The target was an acyl-CoA thioesterase, shown here with a sequence that may cover just one domain: MEGHPPGYSGVSDYVYKIFPNDLNSQDTVFGGTILSLLDRIALVVAERHSGKVCVTVSIDAVHFLAPAKKGENLIIKASINNAWNSSMEIGLKVISENGFTKEQKHIVSAYFTFVAVDVEGKPTRVPRVLPESPPEMQRFEEANHRRSHRIRGNKERAELRKTFSKEVP

The starting design was a 64-residue minibinder: MRKVYIEEEYSRDDDGKLILTVYVYVYEDDELKRSLTIIVPDIEKRKDISKLMISERIEWFLNQ

Computed backbone of the complex, before any changes:
Amino acid sequence: MEGHPPGYSGVSDYVYKIFPNDLNSQDTVFGGTILSLLDRIALVVAERHSGKVCVTVSIDAVHFLAPAKKGENLIIKASINNAWNSSMEIGLKVISENGFTKEQKHIVSAYFTFVAVDVEGKPTRVPRVLPESPPEMQRFEEANHRRSHRIRGNKERAELRKTFSKEVP
Amino acid sequence: MRKVYIEEEYSRDDDGKLILTVYVYVYEDDELKRSLTIIVPDIEKRKDISKLMISERIEWFLNQ
Repeated sequence: MEGHPPGYSGVSDYVYKIFPNDLNSQDTVFGGTILSLLDRIALVVAERHSGKVCVTVSIDAVHFLAPAKKGENLIIKASINNAWNSSMEIGLKVISENGFTKEQKHIVSAYFTFVAVDVEGKPTRVPRVLPESPPEMQRFEEANHRRSHRIRGNKERAELRKTFSKEVP
Repeated sequence: MRKVYIEEEYSRDDDGKLILTVYVYVYEDDELKRSLTIIVPDIEKRKDISKLMISERIEWFLNQ
């Protein structure tokens, strides 16, 4: 299986203007708006890397660092961190920018896992990720650690659910 | 049959600051299909806004 470097598929500067319709009752950007934007941008990266139809299977970590406020711009960067058999982890960074002062804050980091699927909807193989720079190599290894932790955590919590469960319609 | 589990975990970083982690798992027919993990560093300094933002993210996720 051939591979691609992260730059093959990445998105460097997606800019989104915050409008009043994007705000929740506390005058910050609604969390659903942010996740919806990230999911769409991450899908583009996954499709570019794999050449396949992709579906989101997990949002492995959303590091909530600060709220975004009305009148600010969101600057979103996305790149693939790592890939395994049929799955890919896309890392995203959201920066808020005051358009007048140019002050910037890192507000969200997120890691989306996609699975590439064939015409029957079954998982299909994806190219490897070939990191080329030290930051890309670090993101590659960190993604391996997140995947291992995710797999272990899923098993542990599944065992705990044998005693307790909570259903939501 | 769809089942959803929502779980919270508190931990501390190397500086002793409190981290909240929220896990959401969606099963269909006893198979894990989708998951969301939200991590809020230094939750003690952002309690009120974090609660709202967490619920909004879970709501969005469950409606996808």

Every structure and binding effect described here was predicted by computation, and none should be taken as an experimental finding.

The binder had three strands and a helix. Its third strand paired backbone to backbone with the target strand running from V57 to F64. Its helix laid E56, R57 and W60 against the target surface around N24, G31 and L35, while its first two strands faced the target's R157 and R161. This design was the initial reference, and a variant replaced the reference only by outperforming it.

With E7T, Y23R and P41Y in place, the target was predicted to be engaged less well than by the reference. Binder E7 had formed a salt bridge with the target's R157 and Y23 had rested against it, but neither replacement kept a steady contact. The loop residue Y41 only grazed the target's H63 to L65, where proline had sat against L65. Trading an acid for an extra positive charge near a target arginine plausibly hurt, although no mutation was isolated.

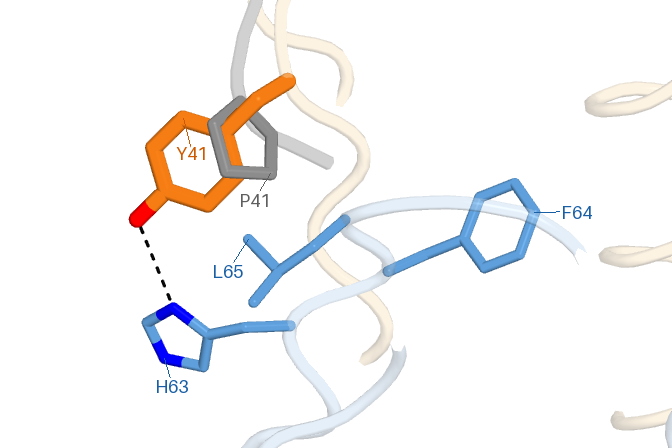
P41Y near the target's H63, F64 and L65, with the old side chain gray, the new one orange and target residues blue. Each close-up shows one of several predicted models, with close polar atoms joined by dashes; the text follows the consensus of the predictions, so the two can differ.

The modelled effect of Y25D, S50A and M53T on binding was strongly negative. In the reference, Y25 on the second strand lay against the target's R157, while in the helix M53 touched the target's F64 and S50 had no steady partner. The variant could not be placed reliably, so the three mutations could not be told apart.

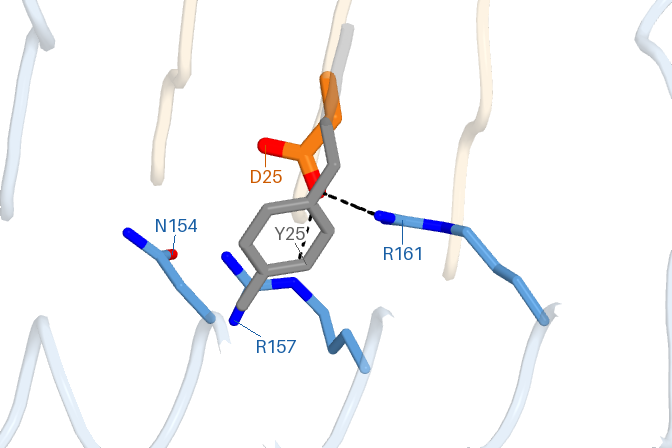
Y25D with the target's N154, R157 and R161.

The binder was next modified through E7Q, I38W and W60N, and its predicted affinity fell sharply, leaving no dependable pose. Binder W60 had covered the target's G32, L35, S36, D39 and I59, a surface that a small polar asparagine could hardly fill. E7Q also removed the charge that paired with the target's R157, and I38W added bulk where the third strand had only brushed the target's V62.

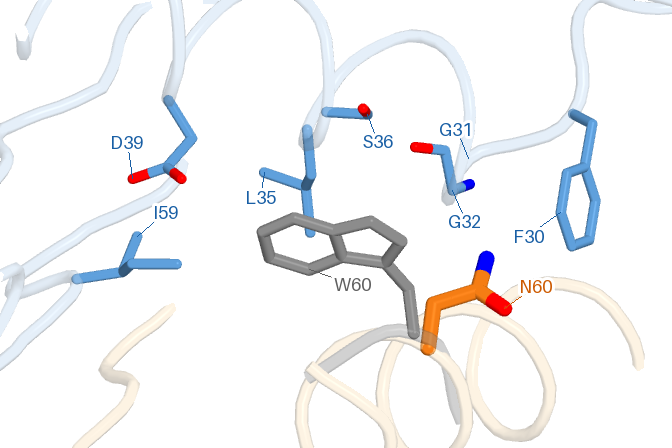
W60N, laid onto the reference pose, near the target's G32, L35, S36, D39 and I59.

Once V4L, P41Y and R46F were in the sequence, computed affinity was lower. Binder Y41 hydrogen-bonded to the target's H63, and both F46 and I49 reached the target's P67. However, L4 lost valine's contact with the target's V168, and phenylalanine could not reproduce the hydrogen bond from R46 to the backbone of the target's L65. The new contacts apparently did not repay those losses.

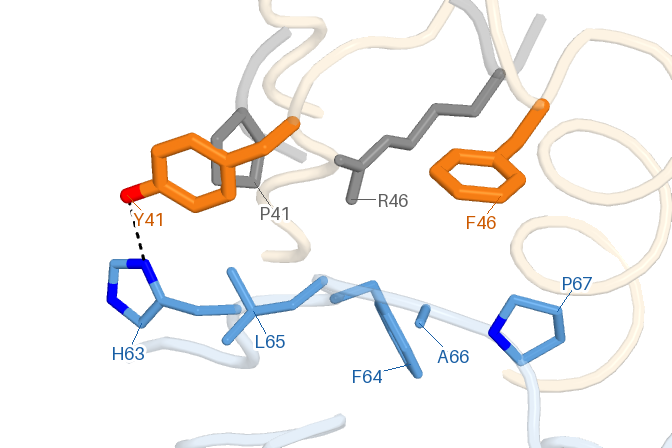
R46F and P41Y beside the target's H63 to P67.

The design carrying T37I, I38T and L52V was classed as strongly affinity-reducing in the prediction, and its placement was uncertain. Binder T37 had paired with the target's I59 and V62 through backbone atoms, which isoleucine also has, so those bonds alone did not explain the result. Its neighbor I38 became more polar, and the helix residue L52, which had touched the target's Q26, became shorter.

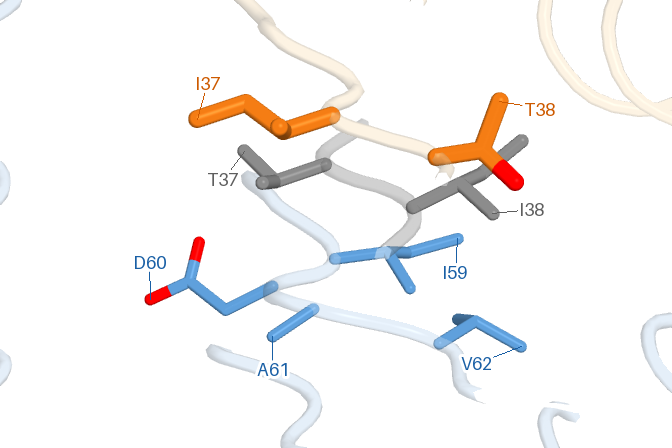
T37I and I38T along the target's I59 to V62.

With R34D, I49N and R57H, the target was expected to be held far less well, and no reliable complex emerged. Binder R34 and I49 had made only glancing contacts, but R57 had stretched across the target's G31, L35 and F64. A short, rigid histidine may have fitted that largely nonpolar patch poorly, though the other mutations could also have contributed.

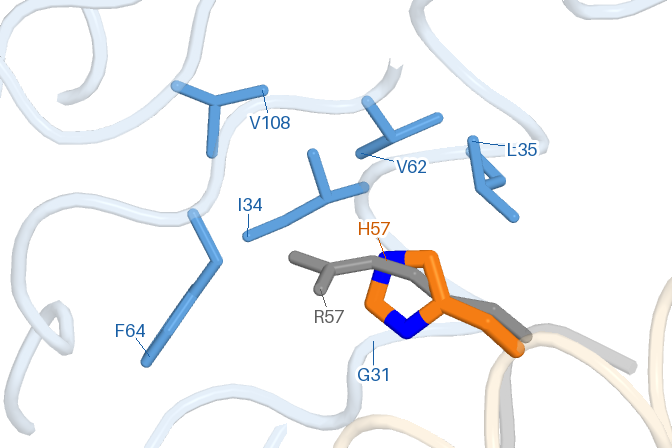
R57H near the target's G31, L35, V62 and F64.

The predicted effect of M53T alone was strongly negative, again without a trustworthy pose. Methionine had reached from the binder's helix to the ring of the target's F64, and the shorter, branched threonine presumably could not support that packing in this background. This mutation was enough to account for the earlier loss with Y25D and S50A.

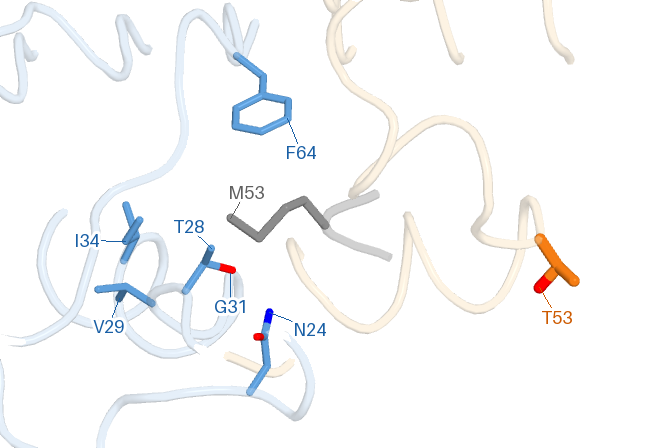
M53T, laid onto the reference pose, near the target's V29, G31 and F64.

Through V4Y, L32N and I39Y, modelled affinity dropped steeply and the binder's position became uncertain. Binder I39 had sat in the paired strand against the target's A61 and H63, where a tyrosine may have been too large. V4 and L32 had touched the target's V168 and N154, so three contacting side chains changed at once.

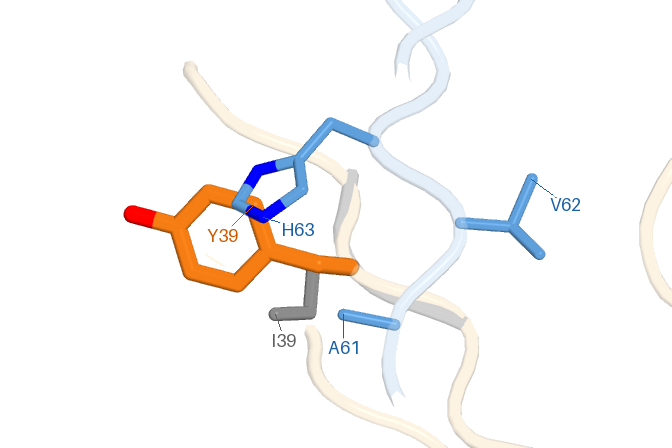
I39Y, laid onto the reference pose, beside the target's A61, V62 and H63.

After I49Q, L52M and E56G were introduced into the helix, expected affinity was much lower, with no convincing pose. Binder E56 had hydrogen-bonded to the target's N24 and the backbone of G31 while lying against F30. Glycine offered no side chain for this and tends to destabilize helices. The other mutations altered lighter contacts, of I49 near the target's P67 and of L52 with its Q26.

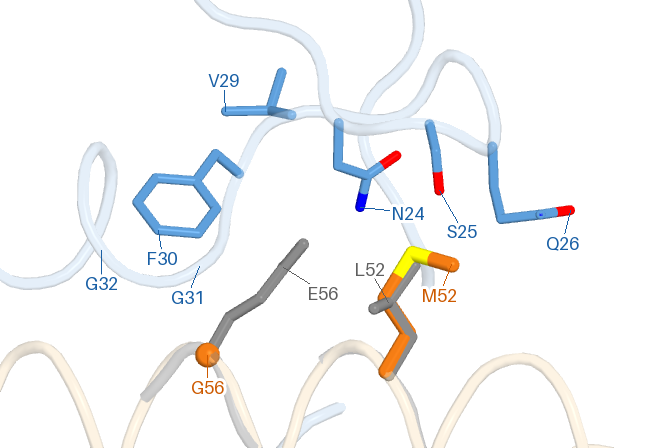
E56G and L52M, laid onto the reference pose, near the target's N24, Q26, F30 and G31.

Y25D on its own was predicted to be affinity-enhancing. Where tyrosine had simply leaned on the target's R157, aspartate formed salt bridges with both R157 and R161, and this charge complementarity probably drove the gain. The strand pairing shifted as well: binder S35 and T37 gained hydrogen bonds to the target's S58 and D60, while backbone bonds to its V62 were lost. A useful mutation had thus been masked in its earlier combination. This design became the reference.

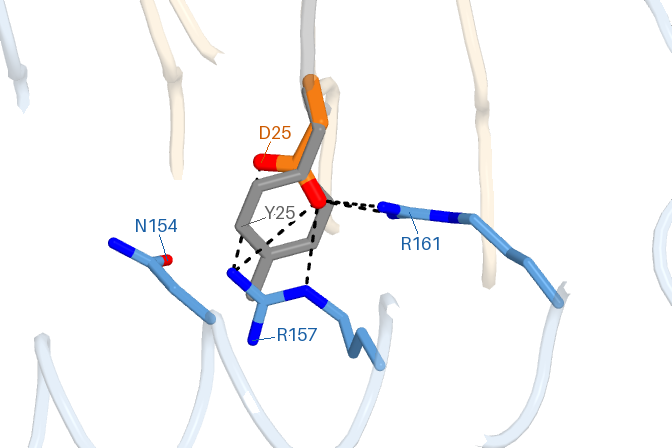
Y25D alone, with the target's N154, R157 and R161.

With R46D, M53T and R57M added, the target was predicted to be engaged better still. Binder M57 gave up arginine's hydrogen bond to the target's H63 and settled against G31, L35 and V62, a patch suited to a flexible nonpolar chain. T53 touched the target's F64, whereas M53 in the reference had moved to H63. D46 remained peripheral, and backbone pairing with the target's V62 returned. M53T had been damaging alone, so its effect evidently depended on context, perhaps on the neighboring M57. All three mutations were carried forward.

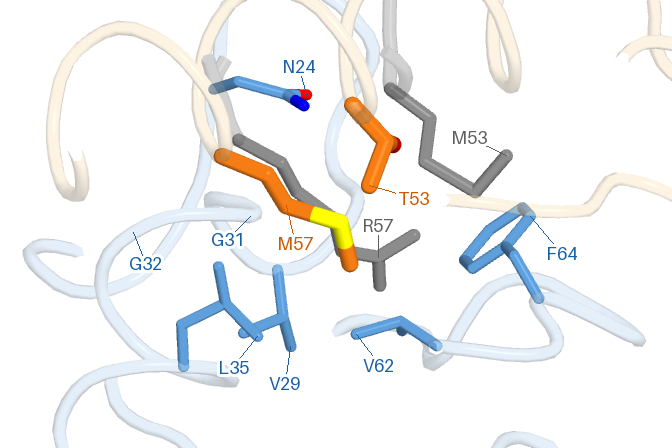
R57M and M53T near the target's G31, L35, V62 and F64.

The computed effect of R34N, E56V and F61K was strongly negative, and the complex could not be modelled with confidence. Valine could not make the side-chain hydrogen bonds of binder E56 around the target's N24, and lysine put a charge where F61 had met the target's nonpolar I59. Either was a plausible cause, while R34 had scarcely touched the target.

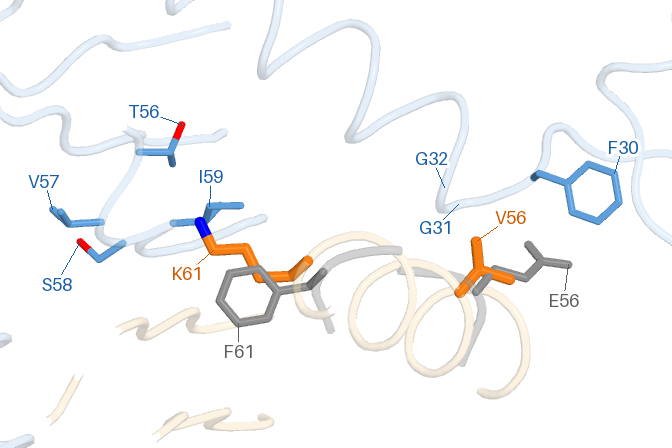
E56V and F61K, laid onto the reference pose, near the target's F30 to G32 and T56 to I59.

The binder's first residue was changed through M1G, and predicted affinity fell sharply. Neither methionine nor glycine made steady contact with the target. Elsewhere, binder Y27 lost its hydrogen bond to the target's R161 and I39 lost its backbone bond to F64, while a few other contacts appeared. The contacts gave no clear explanation for so large an effect.

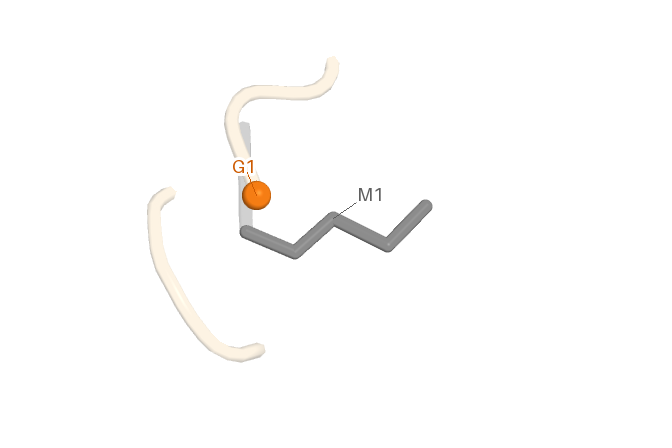
M1G, with the old binder laid onto the new pose and no target residue close enough to draw.

Once Y5E, D25N and I49L were present, modelled affinity was far lower. Binder E5 gained a salt bridge to the target's R161, but the neutral N25 lost the bridges to both R157 and R161. L49 kept the target's P67 and let go of T28. Because asparagine is close to aspartate in shape, the result suggested that charge mattered at position 25 and that a nearby acid was no substitute.

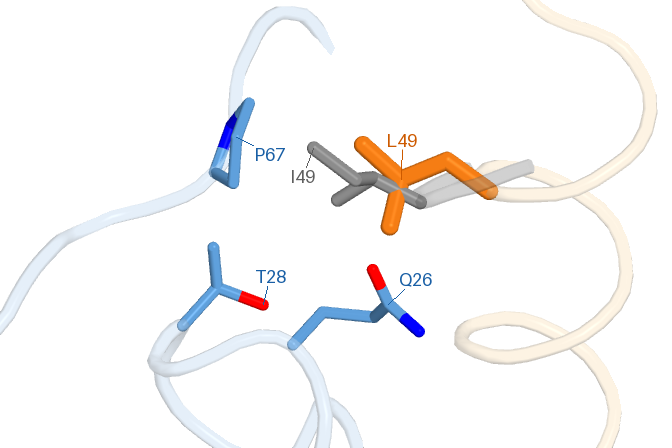
I49L near the target's Q26, T28 and P67.

The combination of E7R, E56T and F61L was predicted to be strongly affinity-reducing. Binder E7, by now paired with the target's R161, gave way to an arginine close to the like-charged R157. T56 still touched the target's F30 and G31 but lost the hydrogen bond to N24, and L61 no longer held the target's I59. Repulsion and lost contacts may have added together.

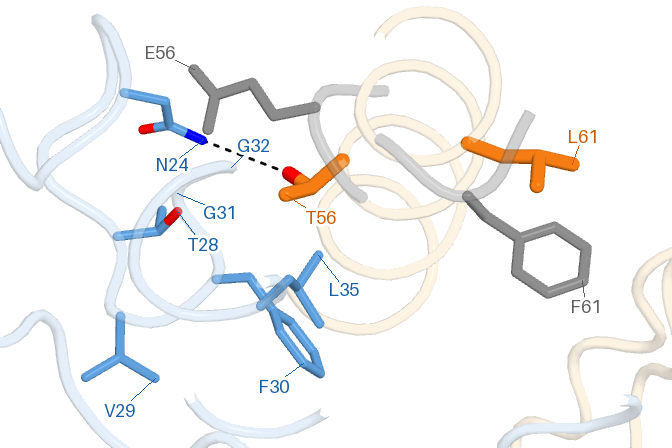
E56T and F61L near the target's N24, F30, G31 and L35.

With L36H, V40F and D46Y, the target was expected to be engaged much less well, and no pose was dependable. Histidine brought polarity to the binder's third strand where L36 had rested on the target's I59. V40 and D46 had only skimmed the target's F64 and P67, and aromatic rings there may have crowded the interface.

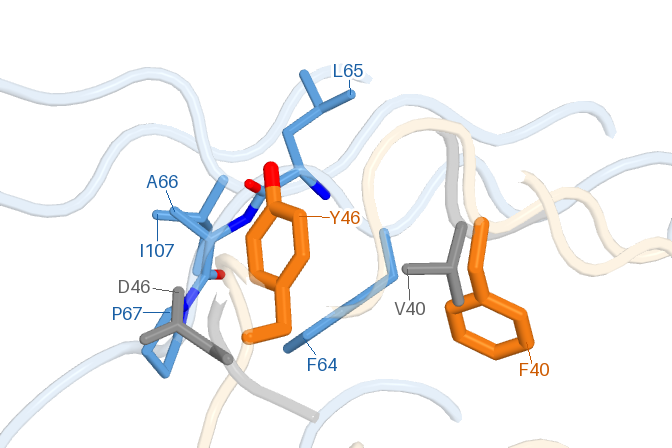
D46Y and V40F, laid onto the reference pose, near the target's F64 to P67.

The predicted effect of E56T alone was negative. Binder T56 hydrogen-bonded to the backbone of the target's G31 and G32 and stayed against F30, but no longer reached N24. Glutamate's length therefore seemed to matter, in keeping with the glycine and valine designs. The loss was smaller than with E7R and F61L included, implying that one or both had added harm.

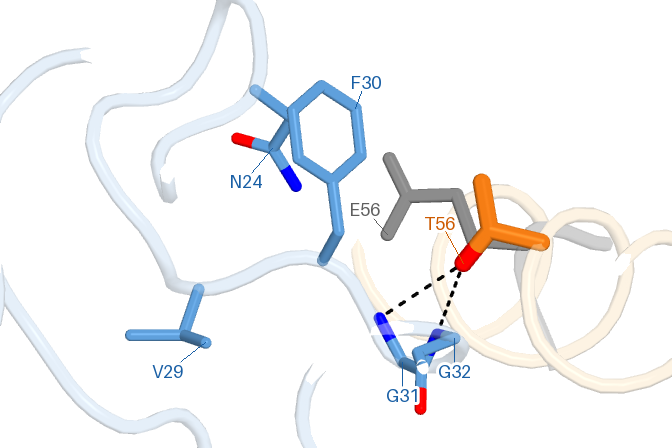
E56T near the target's N24, F30, G31 and G32.

Through E7I, S35T and K51L, the binder's predicted affinity rose. Binder I7 exchanged a salt bridge to the target's R161 for packing against R157, so an acid at position 7 was dispensable with D25 present. T35 kept the backbone pairing with the target's V57 and I59 and added a hydrogen bond to S58, and threonine also generally suits strands. Position 51 had no steady target contact before or after. No mutation could be credited individually, and all three entered the reference.

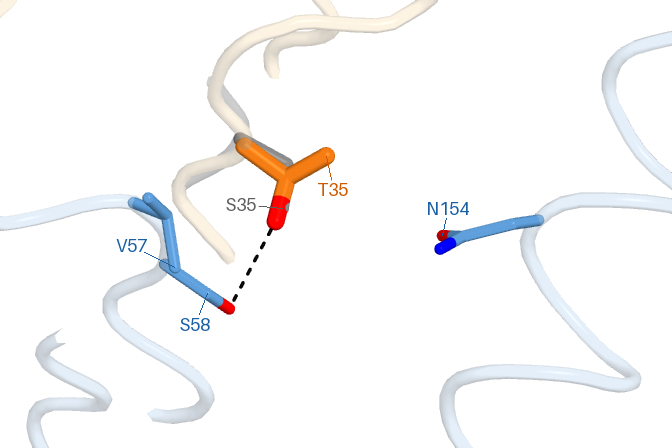
S35T near the target's V57, S58 and N154.

Once Y5F, S11T and E59D were in the sequence, computed affinity was lower. Binder F5 stayed against the target's R161 but lost tyrosine's contact with E167, and the hydrogen bond from T35 to the target's S58 disappeared. Positions 11 and 59 had no steady target contacts, although aspartate is a poorer helix former than glutamate. Even these conservative mutations carried a predicted cost together.

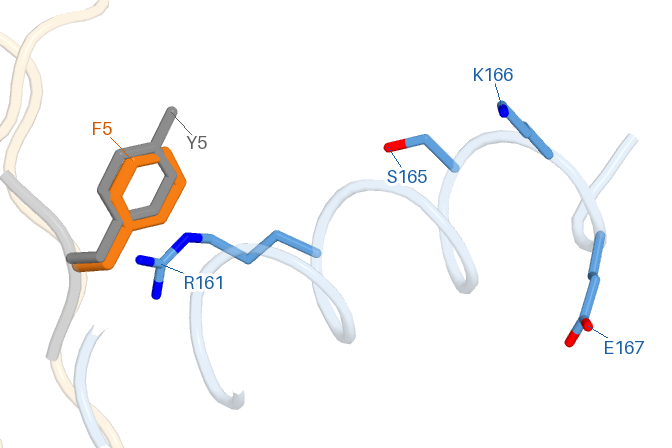
Y5F near the target's R161, S165, K166 and E167.

The best design overall combined E7I, Y25D, S35T, R46D, K51L, M53T and R57M. It had a confidently modelled interface and was predicted to bind far better than the start: MRKVYIIEEYSRDDDGKLILTVYVDVYEDDELKRTLTIIVPDIEKDKDISLLTISEMIEWFLNQ

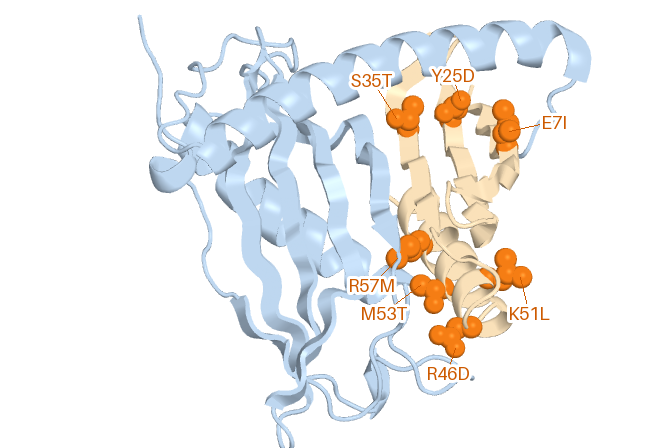
The final complex, with the target pale blue, the binder pale orange and side chains that differ from the start as orange spheres.

For this target, the predictions favored a binder strand, at positions 35 to 39, that paired with the target's V57 to F64. It carried threonines at 35 and 37 and aliphatic side chains at 36 and 39. Facing the target's R157 and R161, they favored aspartate at binder position 25, the one gain traced to a single mutation, surrounded by the packing of Y5, I7, Y23 and Y27. On the binder's helix, they favored a long hydrogen-bonding glutamate at 56 for the target's N24 and G31, methionine at 57 against its L35 and V62, and aromatics at 60 and 61 for the surface spanning G32 to D39 and I59.

Designs fared worse in the predictions when they placed positive charge near the target's arginines, neutralized D25, shortened E56, replaced W60 or F61, or added bulky rings along the paired strand, though most of these changes were tried only in combination. Threonine at binder position 53 was favored only alongside the other retained mutations, and even M1, away from the interface, was better left alone.